Engineer: The target is the Immunity protein 40 domain-containing protein from Microcystis.

Target sequence: MLKEQQLFDLYSSYGFTQGEELYLPISHSLNFLQDCQQNELAIIGIEGFIYENGEIIPQLDLIADFSSISTSDWQNYQNICNSAAKNFLLSVNIKDKSMVFNFVILSRYEWENSIYSRFK

Starting nanobody: QVQLQESGGGLVQAGGSLRLSCAASGNIISRATAGWYRQAPGKEREFVAGIFSNGGTAYADSVKGRFTISRDNAKNTVYLQMNSLKPEDTAVYYCAVRYIQFGGGPKLLEYWGQGTQVTVSS

Predicted starting complex, target first:
Amino acid sequence: MLKEQQLFDLYSSYGFTQGEELYLPISHSLNFLQDCQQNELAIIGIEGFIYENGEIIPQLDLIADFSSISTSDWQNYQNICNSAAKNFLLSVNIKDKSMVFNFVILSRYEWENSIYSRFK
Amino acid sequence: QVQLQESGGGLVQAGGSLRLSCAASGNIISRATAGWYRQAPGKEREFVAGIFSNGGTAYADSVKGRFTISRDNAKNTVYLQMNSLKPEDTAVYYCAVRYIQFGGGPKLLEYWGQGTQVTVSS
């Protein structure tokens, strides 16, 4: 099972990092999501950007916020969050090859100690 | 930087009521998941009640039917109405909020208040 940092390190060559943030094109974002599902990680937020001339430009219409999702069971929580993330990514109309995505991830351990796990 | 300020704690007789407030220093309550936790001496901190940004709520079994969480987005404040109080409810009550800040790389942010004492006498 890969920790979040190990997964970020694995994907760093398929996109880029700026600071400690990983940015991925859509095709690698879908693979990243699948790996999150296999490693007890839930995607709870996505932000899309245009990467041009060394600038990372936020796109306000490319935001997904799953922070309202709550369950009492990790497997159900992970499945709901990651399915929503997949549906969001598949709905994006990729007309600009410079689109990249950044993710907020919650591990099972972080979930267990958060208010997200406490809502029954 | 968000700061949370709890208020409304105090001493109350069993069967009484208290209303706790948690005021946030930023305009964030409407988009945050907010919750109340409590910690009695010698015990671990435990979840009491929570409210999501979409209005969904949840309660610990020990407080269901007695406590109600709510919020006022205009006042940027979360409330905990505590009715039918029992000595077992005696604890320091903490407010916490969690939200994702977007715009230039999403960040999961979490803030806790300093706590307010609730003491329920028999």

Analyst: Every structure and outcome here comes from prediction rather than measurement.

Engineer: Numbering sequentially, the first replacement is threonine 33 to isoleucine in the binder's CDR1. Thr33 hydrogen-bonds to the target's Ser67 backbone and touches its Ile115. Briefly, the effect on binding?

Analyst: Essentially none is predicted, so the starting design remains our reference. Ile33 touches target Ile115 and Tyr116, perhaps offsetting the lost hydrogen bond and binder Asn54's lost contact with target Ser68.

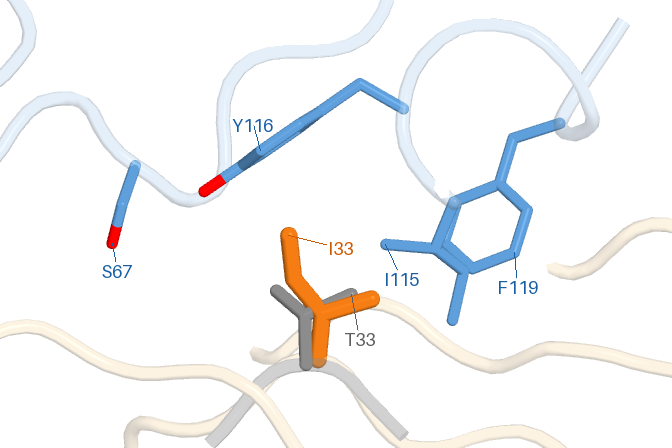
Threonine 33 (gray) to isoleucine (orange), with target Ser67, Ile115 and Tyr116 in blue. Only one of the repeated predictions is pictured each time, with dashes for its possible hydrogen bonds; some don't hold up in repeat predictions, and the text doesn't count them.

Engineer: In CDR3, Phe102 rests against target Glu47, Ile63 and Asp65. Does the phenylalanine 102 to serine variant hold on more tightly?

Analyst: Seemingly not; its predicted grip loosens greatly. No reliable pose emerges, probably because serine cannot cover the surface the ring does.

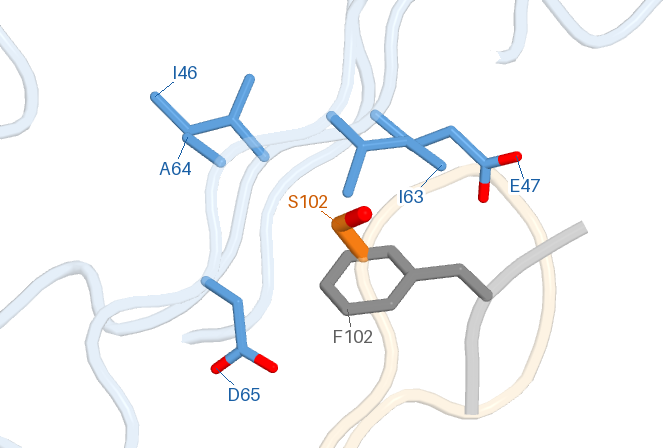
Phenylalanine 102 to serine, overlaid on the reference pose, with target Glu47, Ile63 and Asp65.

Engineer: Nearby, binder Ile100 contacts target Ile44 and Ser67. How would you classify isoleucine 100 to asparagine?

Analyst: Strongly affinity-reducing in the prediction. The binder's placement becomes uncertain; a polar amide likely makes a poor partner for hydrophobic Ile44.

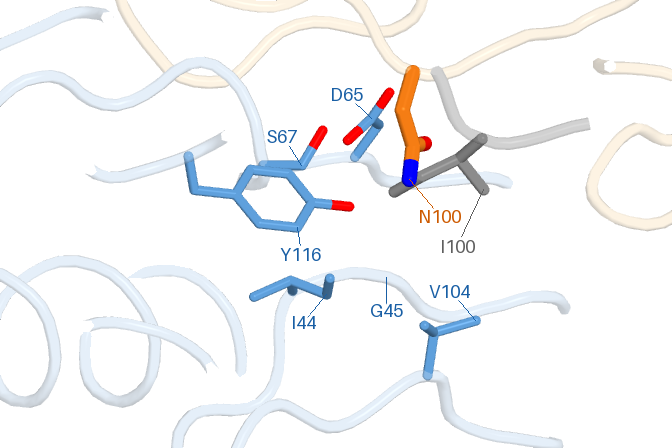
Isoleucine 100 to asparagine, with target Ile44, Ser67 and Val104.

Engineer: Gly50 in CDR2 only grazes target Phe119. What's the verdict on glycine 50 to leucine?

Analyst: Unfavourable, with much weaker predicted binding and no dependable pose. There may be little room for a side chain here.

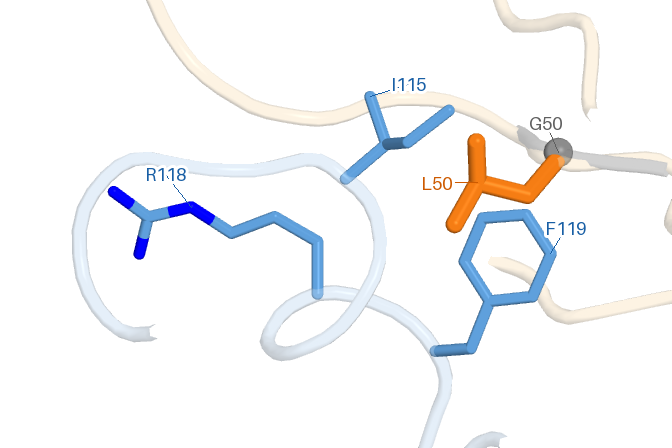
Glycine 50 to leucine, overlaid on the reference pose, with target Ile115, Arg118 and Phe119.

Engineer: The backbone of CDR3's Gly105 hydrogen-bonds to target Glu47. What does glycine 105 to proline do to binding?

Analyst: Improves it, as modelled, and this becomes the reference. Pro105 trades that bond for contact with target Glu21, which also forms a salt bridge with binder Lys107, while binder Ile100 reaches target Val104. Proline may steady a useful loop shape.

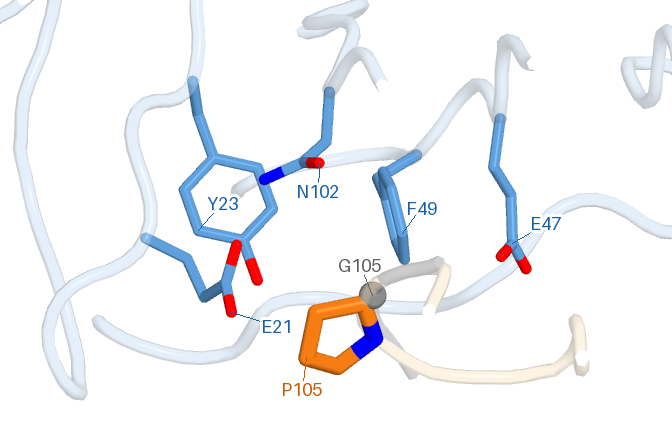
Glycine 105 to proline, with target Glu21 and Glu47.

Engineer: CDR2's Gly56 has no consistent target contact. Does glycine 56 to serine tighten the hold?

Analyst: Seemingly not; the computed grip stays similar, so the reference stands. Ser56 just brushes target Ser70, and binder Lys107 loses its salt bridge. The position seems peripheral.

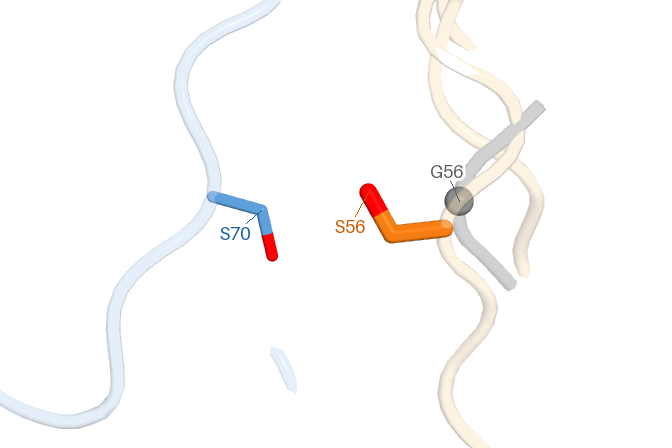
Glycine 56 to serine, with target Ser70.

Engineer: In this reference, binder Gly50 makes no steady contact either. Is glycine 50 to aspartate affinity-enhancing, affinity-reducing or neutral?

Analyst: Affinity-reducing, by prediction. Asp50 scarcely reaches target Arg118, and binder Lys107's salt bridge goes. So faint a contact may not repay fitting a charged group into a tight space.

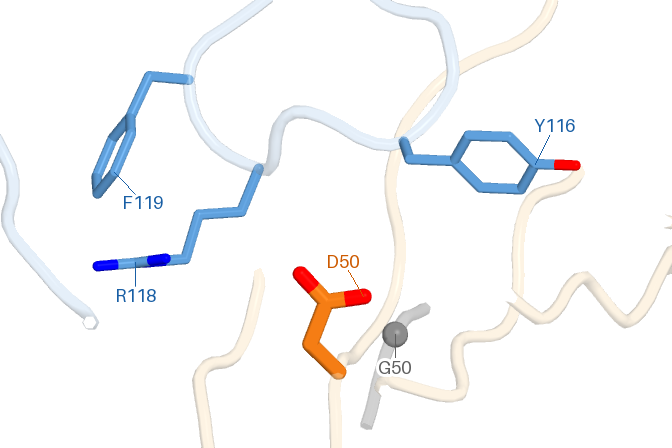
Glycine 50 to aspartate, with target Arg118 and Phe119.

Engineer: CDR3's Pro106 nestles against target Glu47, Asn102 and Val104. Your verdict on proline 106 to leucine?

Analyst: Unfavourable: expected binding is far weaker. No trustworthy pose remains, suggesting that hydrophobicity cannot substitute for proline's compact ring.

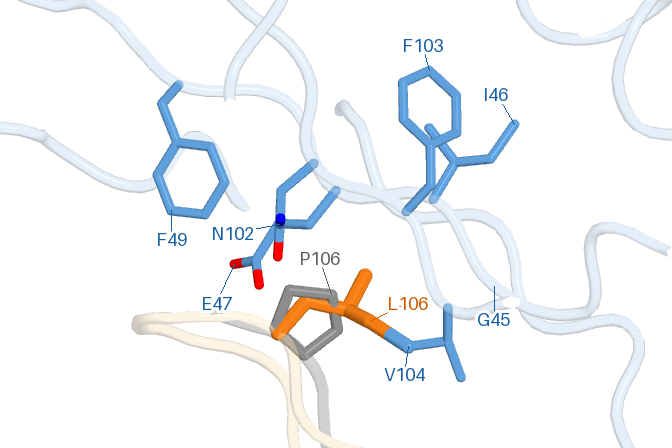
Proline 106 to leucine, with target Glu47, Asn102 and Val104.

Engineer: Binder Thr33 now leans on target Ile115. Briefly, threonine 33 to proline and binding?

Analyst: The prediction says it impairs it. Pro33 leaves Ile115 and only skims target Ser67, and binder Lys107's salt bridge disappears. Proline may bend CDR1 away from a contact that both threonine and isoleucine make.

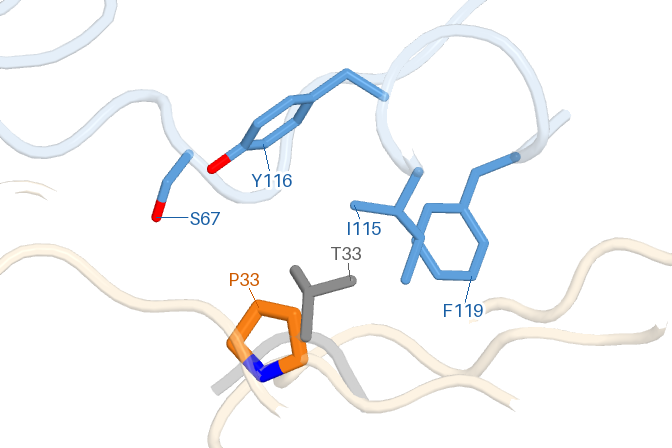
Threonine 33 to proline, with target Ser67 and Ile115.

Engineer: Back to binder Pro106, against target Glu47, Asn102 and Val104. Does the proline 106 to arginine variant grip more tightly?

Analyst: Seemingly not; its modelled grip loosens sharply, with no settled pose. Although arginine could in principle pair with Glu47, proline's shape and rigidity appear to matter more.

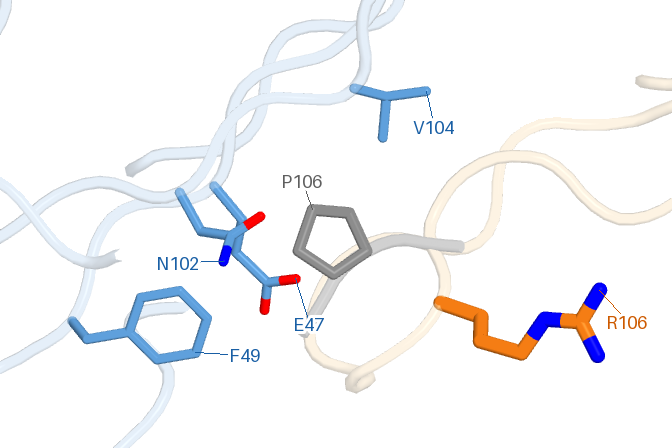
Proline 106 to arginine, overlaid on the reference pose, with target Glu47, Asn102 and Val104.

Engineer: Its neighbour Pro105 touches target Glu21. Classify proline 105 to isoleucine.

Analyst: Predicted to be strongly affinity-reducing, and the pose is unresolved. Glycine and proline both suit tight turns, which branched isoleucine may resist.

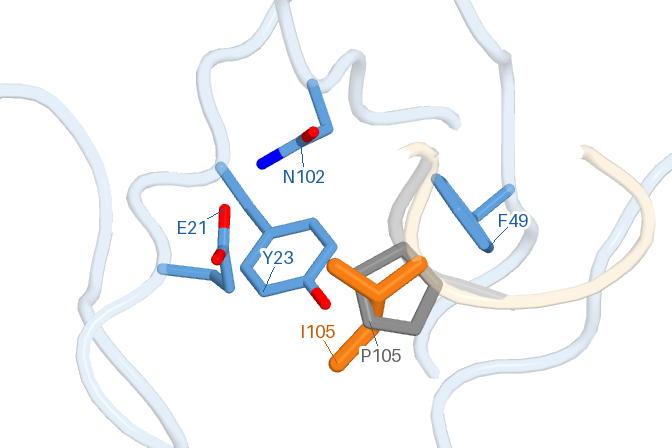
Proline 105 to isoleucine, with target Glu21 and Tyr23.

Engineer: Binder Ile100 now meets target Ile44, Ser67 and Val104. What's the verdict on isoleucine 100 to leucine?

Analyst: Unfavourable, with weaker computed binding. Leu100 keeps the latter two but exchanges Ile44 for target Asp65, while binder Arg98 gains target Ile115. Isoleucine's branching probably fits the hydrophobic patch better.

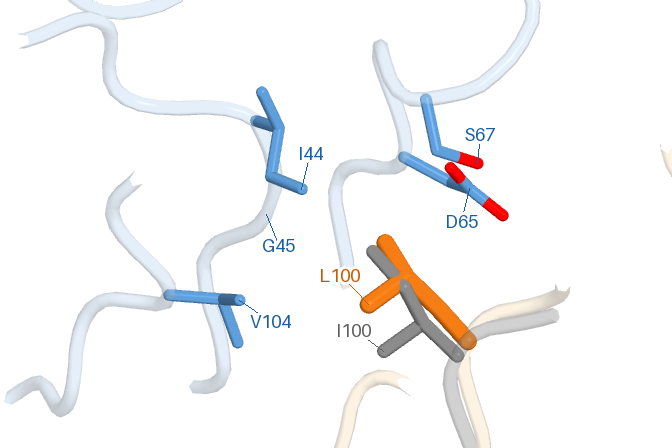
Isoleucine 100 to leucine, with target Ile44, Asp65 and Val104.

Engineer: CDR2's Phe52 lies against target Ser68 and Ser70. In short, how does phenylalanine 52 to histidine affect binding?

Analyst: It greatly improves predicted binding and joins Pro105 in the reference. His52 touches target Ser68 and Phe119 and hydrogen-bonds to the target's Ile69 backbone. Binder Ser53 gains a hydrogen bond to Ser68, and binder Phe102 reaches target Ala64. Histidine likely suits this loop by combining a flat ring with polar nitrogens.

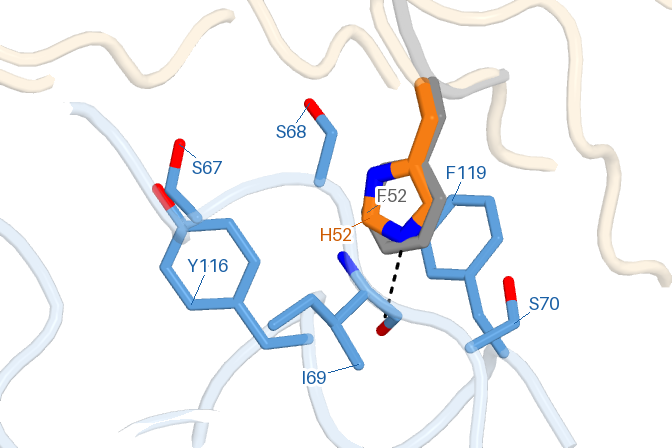
Phenylalanine 52 to histidine, with target Ser68, Ile69 and Phe119.

Engineer: CDR3's Leu108 sits against target Ile44 and Tyr116. Does leucine 108 to tyrosine give a firmer hold?

Analyst: Seemingly not; the expected hold is far looser. Tyr108 keeps both partners, adds target Val104 and hydrogen-bonds to Tyr116, and binder His52 gains contacts too. However, binder Ser53 loses target Ser68, and binder Arg98 loses Tyr116. The contacts alone don't explain so large a drop.

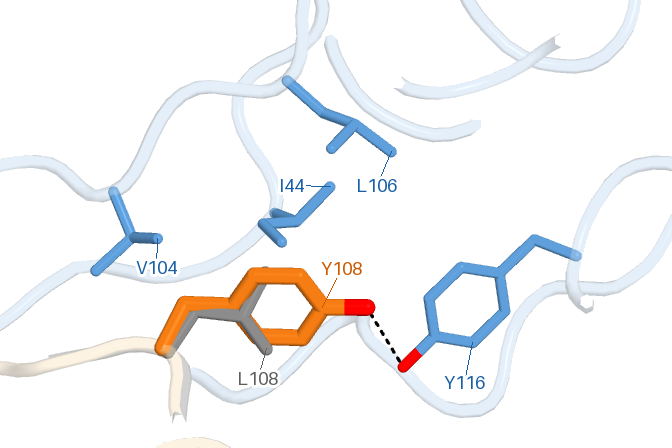
Leucine 108 to tyrosine, with target Ile44, Val104 and Tyr116.

Engineer: CDR2's Ala58 touches target Arg118 and Phe119. Which class does alanine 58 to tryptophan fall into?

Analyst: Strongly affinity-reducing, as computed. There is no convincing pose, plausibly because the large ring cannot fit where a methyl group does.

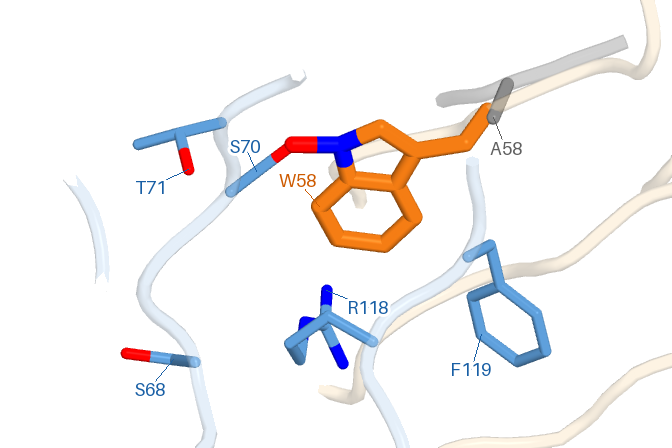
Alanine 58 to tryptophan, with target Arg118 and Phe119.

Engineer: Binder Gly50 now lightly brushes target Ile115 and Phe119. The verdict on glycine 50 to alanine?

Analyst: Unfavourable, with far weaker modelled binding. Ala50 grazes only Ile115, which binder framework residue Phe47 no longer touches, and binder Phe102 loses target Ala64. Glycine may allow a close approach or a backbone shape that side chains disturb.

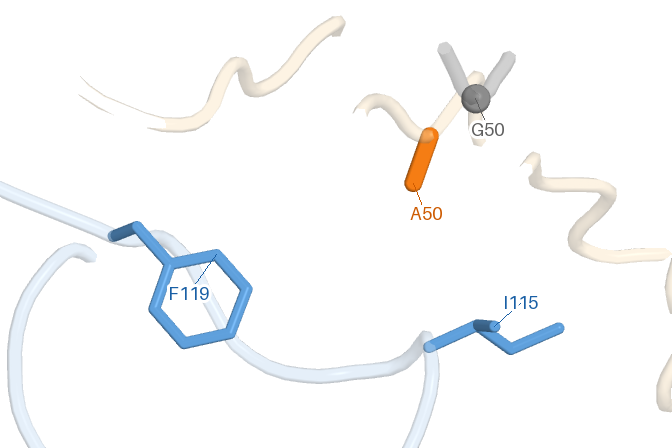
Glycine 50 to alanine, with target Ile115 and Phe119.

Engineer: Return to binder Ala58, beside target Arg118 and Phe119. Briefly, alanine 58 to phenylalanine and binding?

Analyst: Severely impaired, according to the prediction. Phe58 leaves both partners and hardly reaches target Ser70. Binder Tyr37 gains packing and a hydrogen bond with target Ile115, but binder Phe47, His52 and Ser53 lose contacts. Bulk here probably shifts the interface.

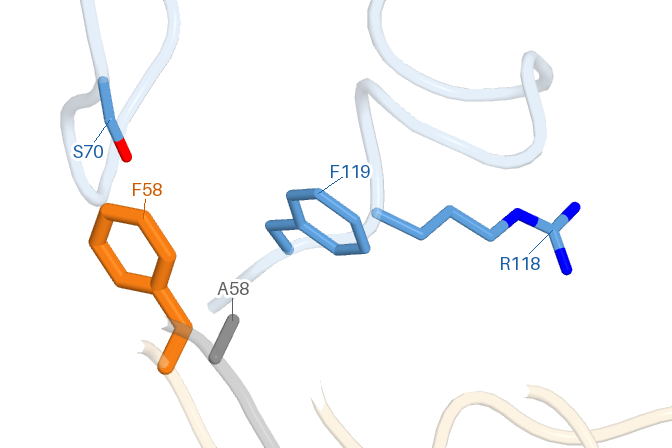
Alanine 58 to phenylalanine, with target Ser70, Arg118 and Phe119.

Engineer: CDR2's Ser53 hydrogen-bonds to target Ser68. Does the serine 53 to proline variant hold on more tightly?

Analyst: Seemingly yes, in the prediction, making it the reference. Pro53 rests against Ser68, which gains a hydrogen bond with binder Thr33 and loses one with binder Asn54. Binder His52 and Arg98 add packing against target Ile69 and Ile115, respectively. Proline may preorganize CDR2.

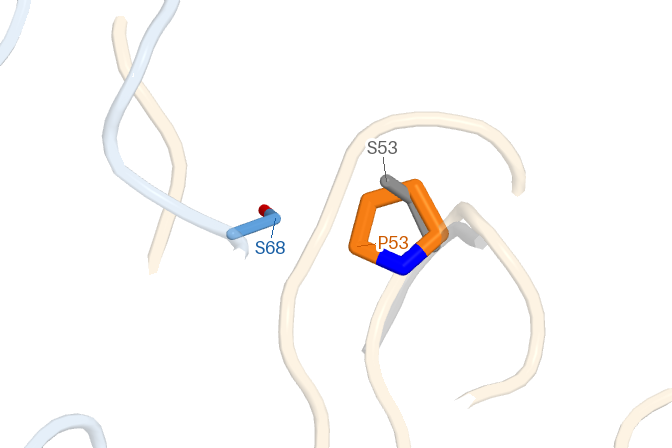
Serine 53 to proline, with target Ser68.

Engineer: Which design comes out best overall?

Analyst: The one combining glycine 105 to proline, phenylalanine 52 to histidine and serine 53 to proline. Its predicted binding is far better than the starting design's, and its interface is confidently modelled.

Final sequence: QVQLQESGGGLVQAGGSLRLSCAASGNIISRATAGWYRQAPGKEREFVAGIHPNGGTAYADSVKGRFTISRDNAKNTVYLQMNSLKPEDTAVYYCAVRYIQFGGPPKLLEYWGQGTQVTVSS

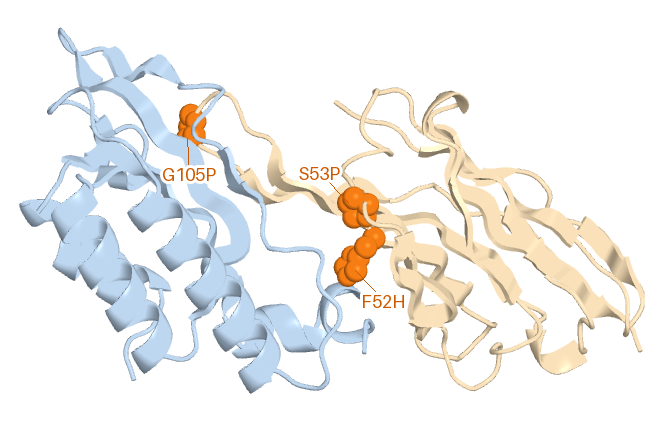
The final complex, with the target pale blue, the binder pale orange and the changed side chains as orange spheres.

Engineer: What does this target want from a binder?

Analyst: The predictions favour a closely fitted hydrophobic CDR3: Ile100 and Leu108 against target Ile44, and aromatic Phe102 across target Glu47, Ile63, Ala64 and Asp65. Binder Gly103 and Gly104 offer backbone hydrogen bonds to Glu47, followed by compact, rigid Pro105 on target Glu21 and Pro106 on target Phe49, Asn102 and Val104.

Around target Ser68 and Ile69, they favour a hydrogen-bonding ring at binder position 52 and proline at 53. Binder Thr33, Phe47, Ala58 and Arg98 cover the target stretch from Ile115 to Phe119, where the binder does best with small residues: glycine at 50 and alanine at 58.

They argue against side chains at binder position 50, aromatic bulk at 58 or 108, small polar residues at 100 or 102, proline at 33, and replacing either CDR3 proline. Fit appears to matter more than added contacts, and even leucine for isoleucine at 100 weakens predicted binding.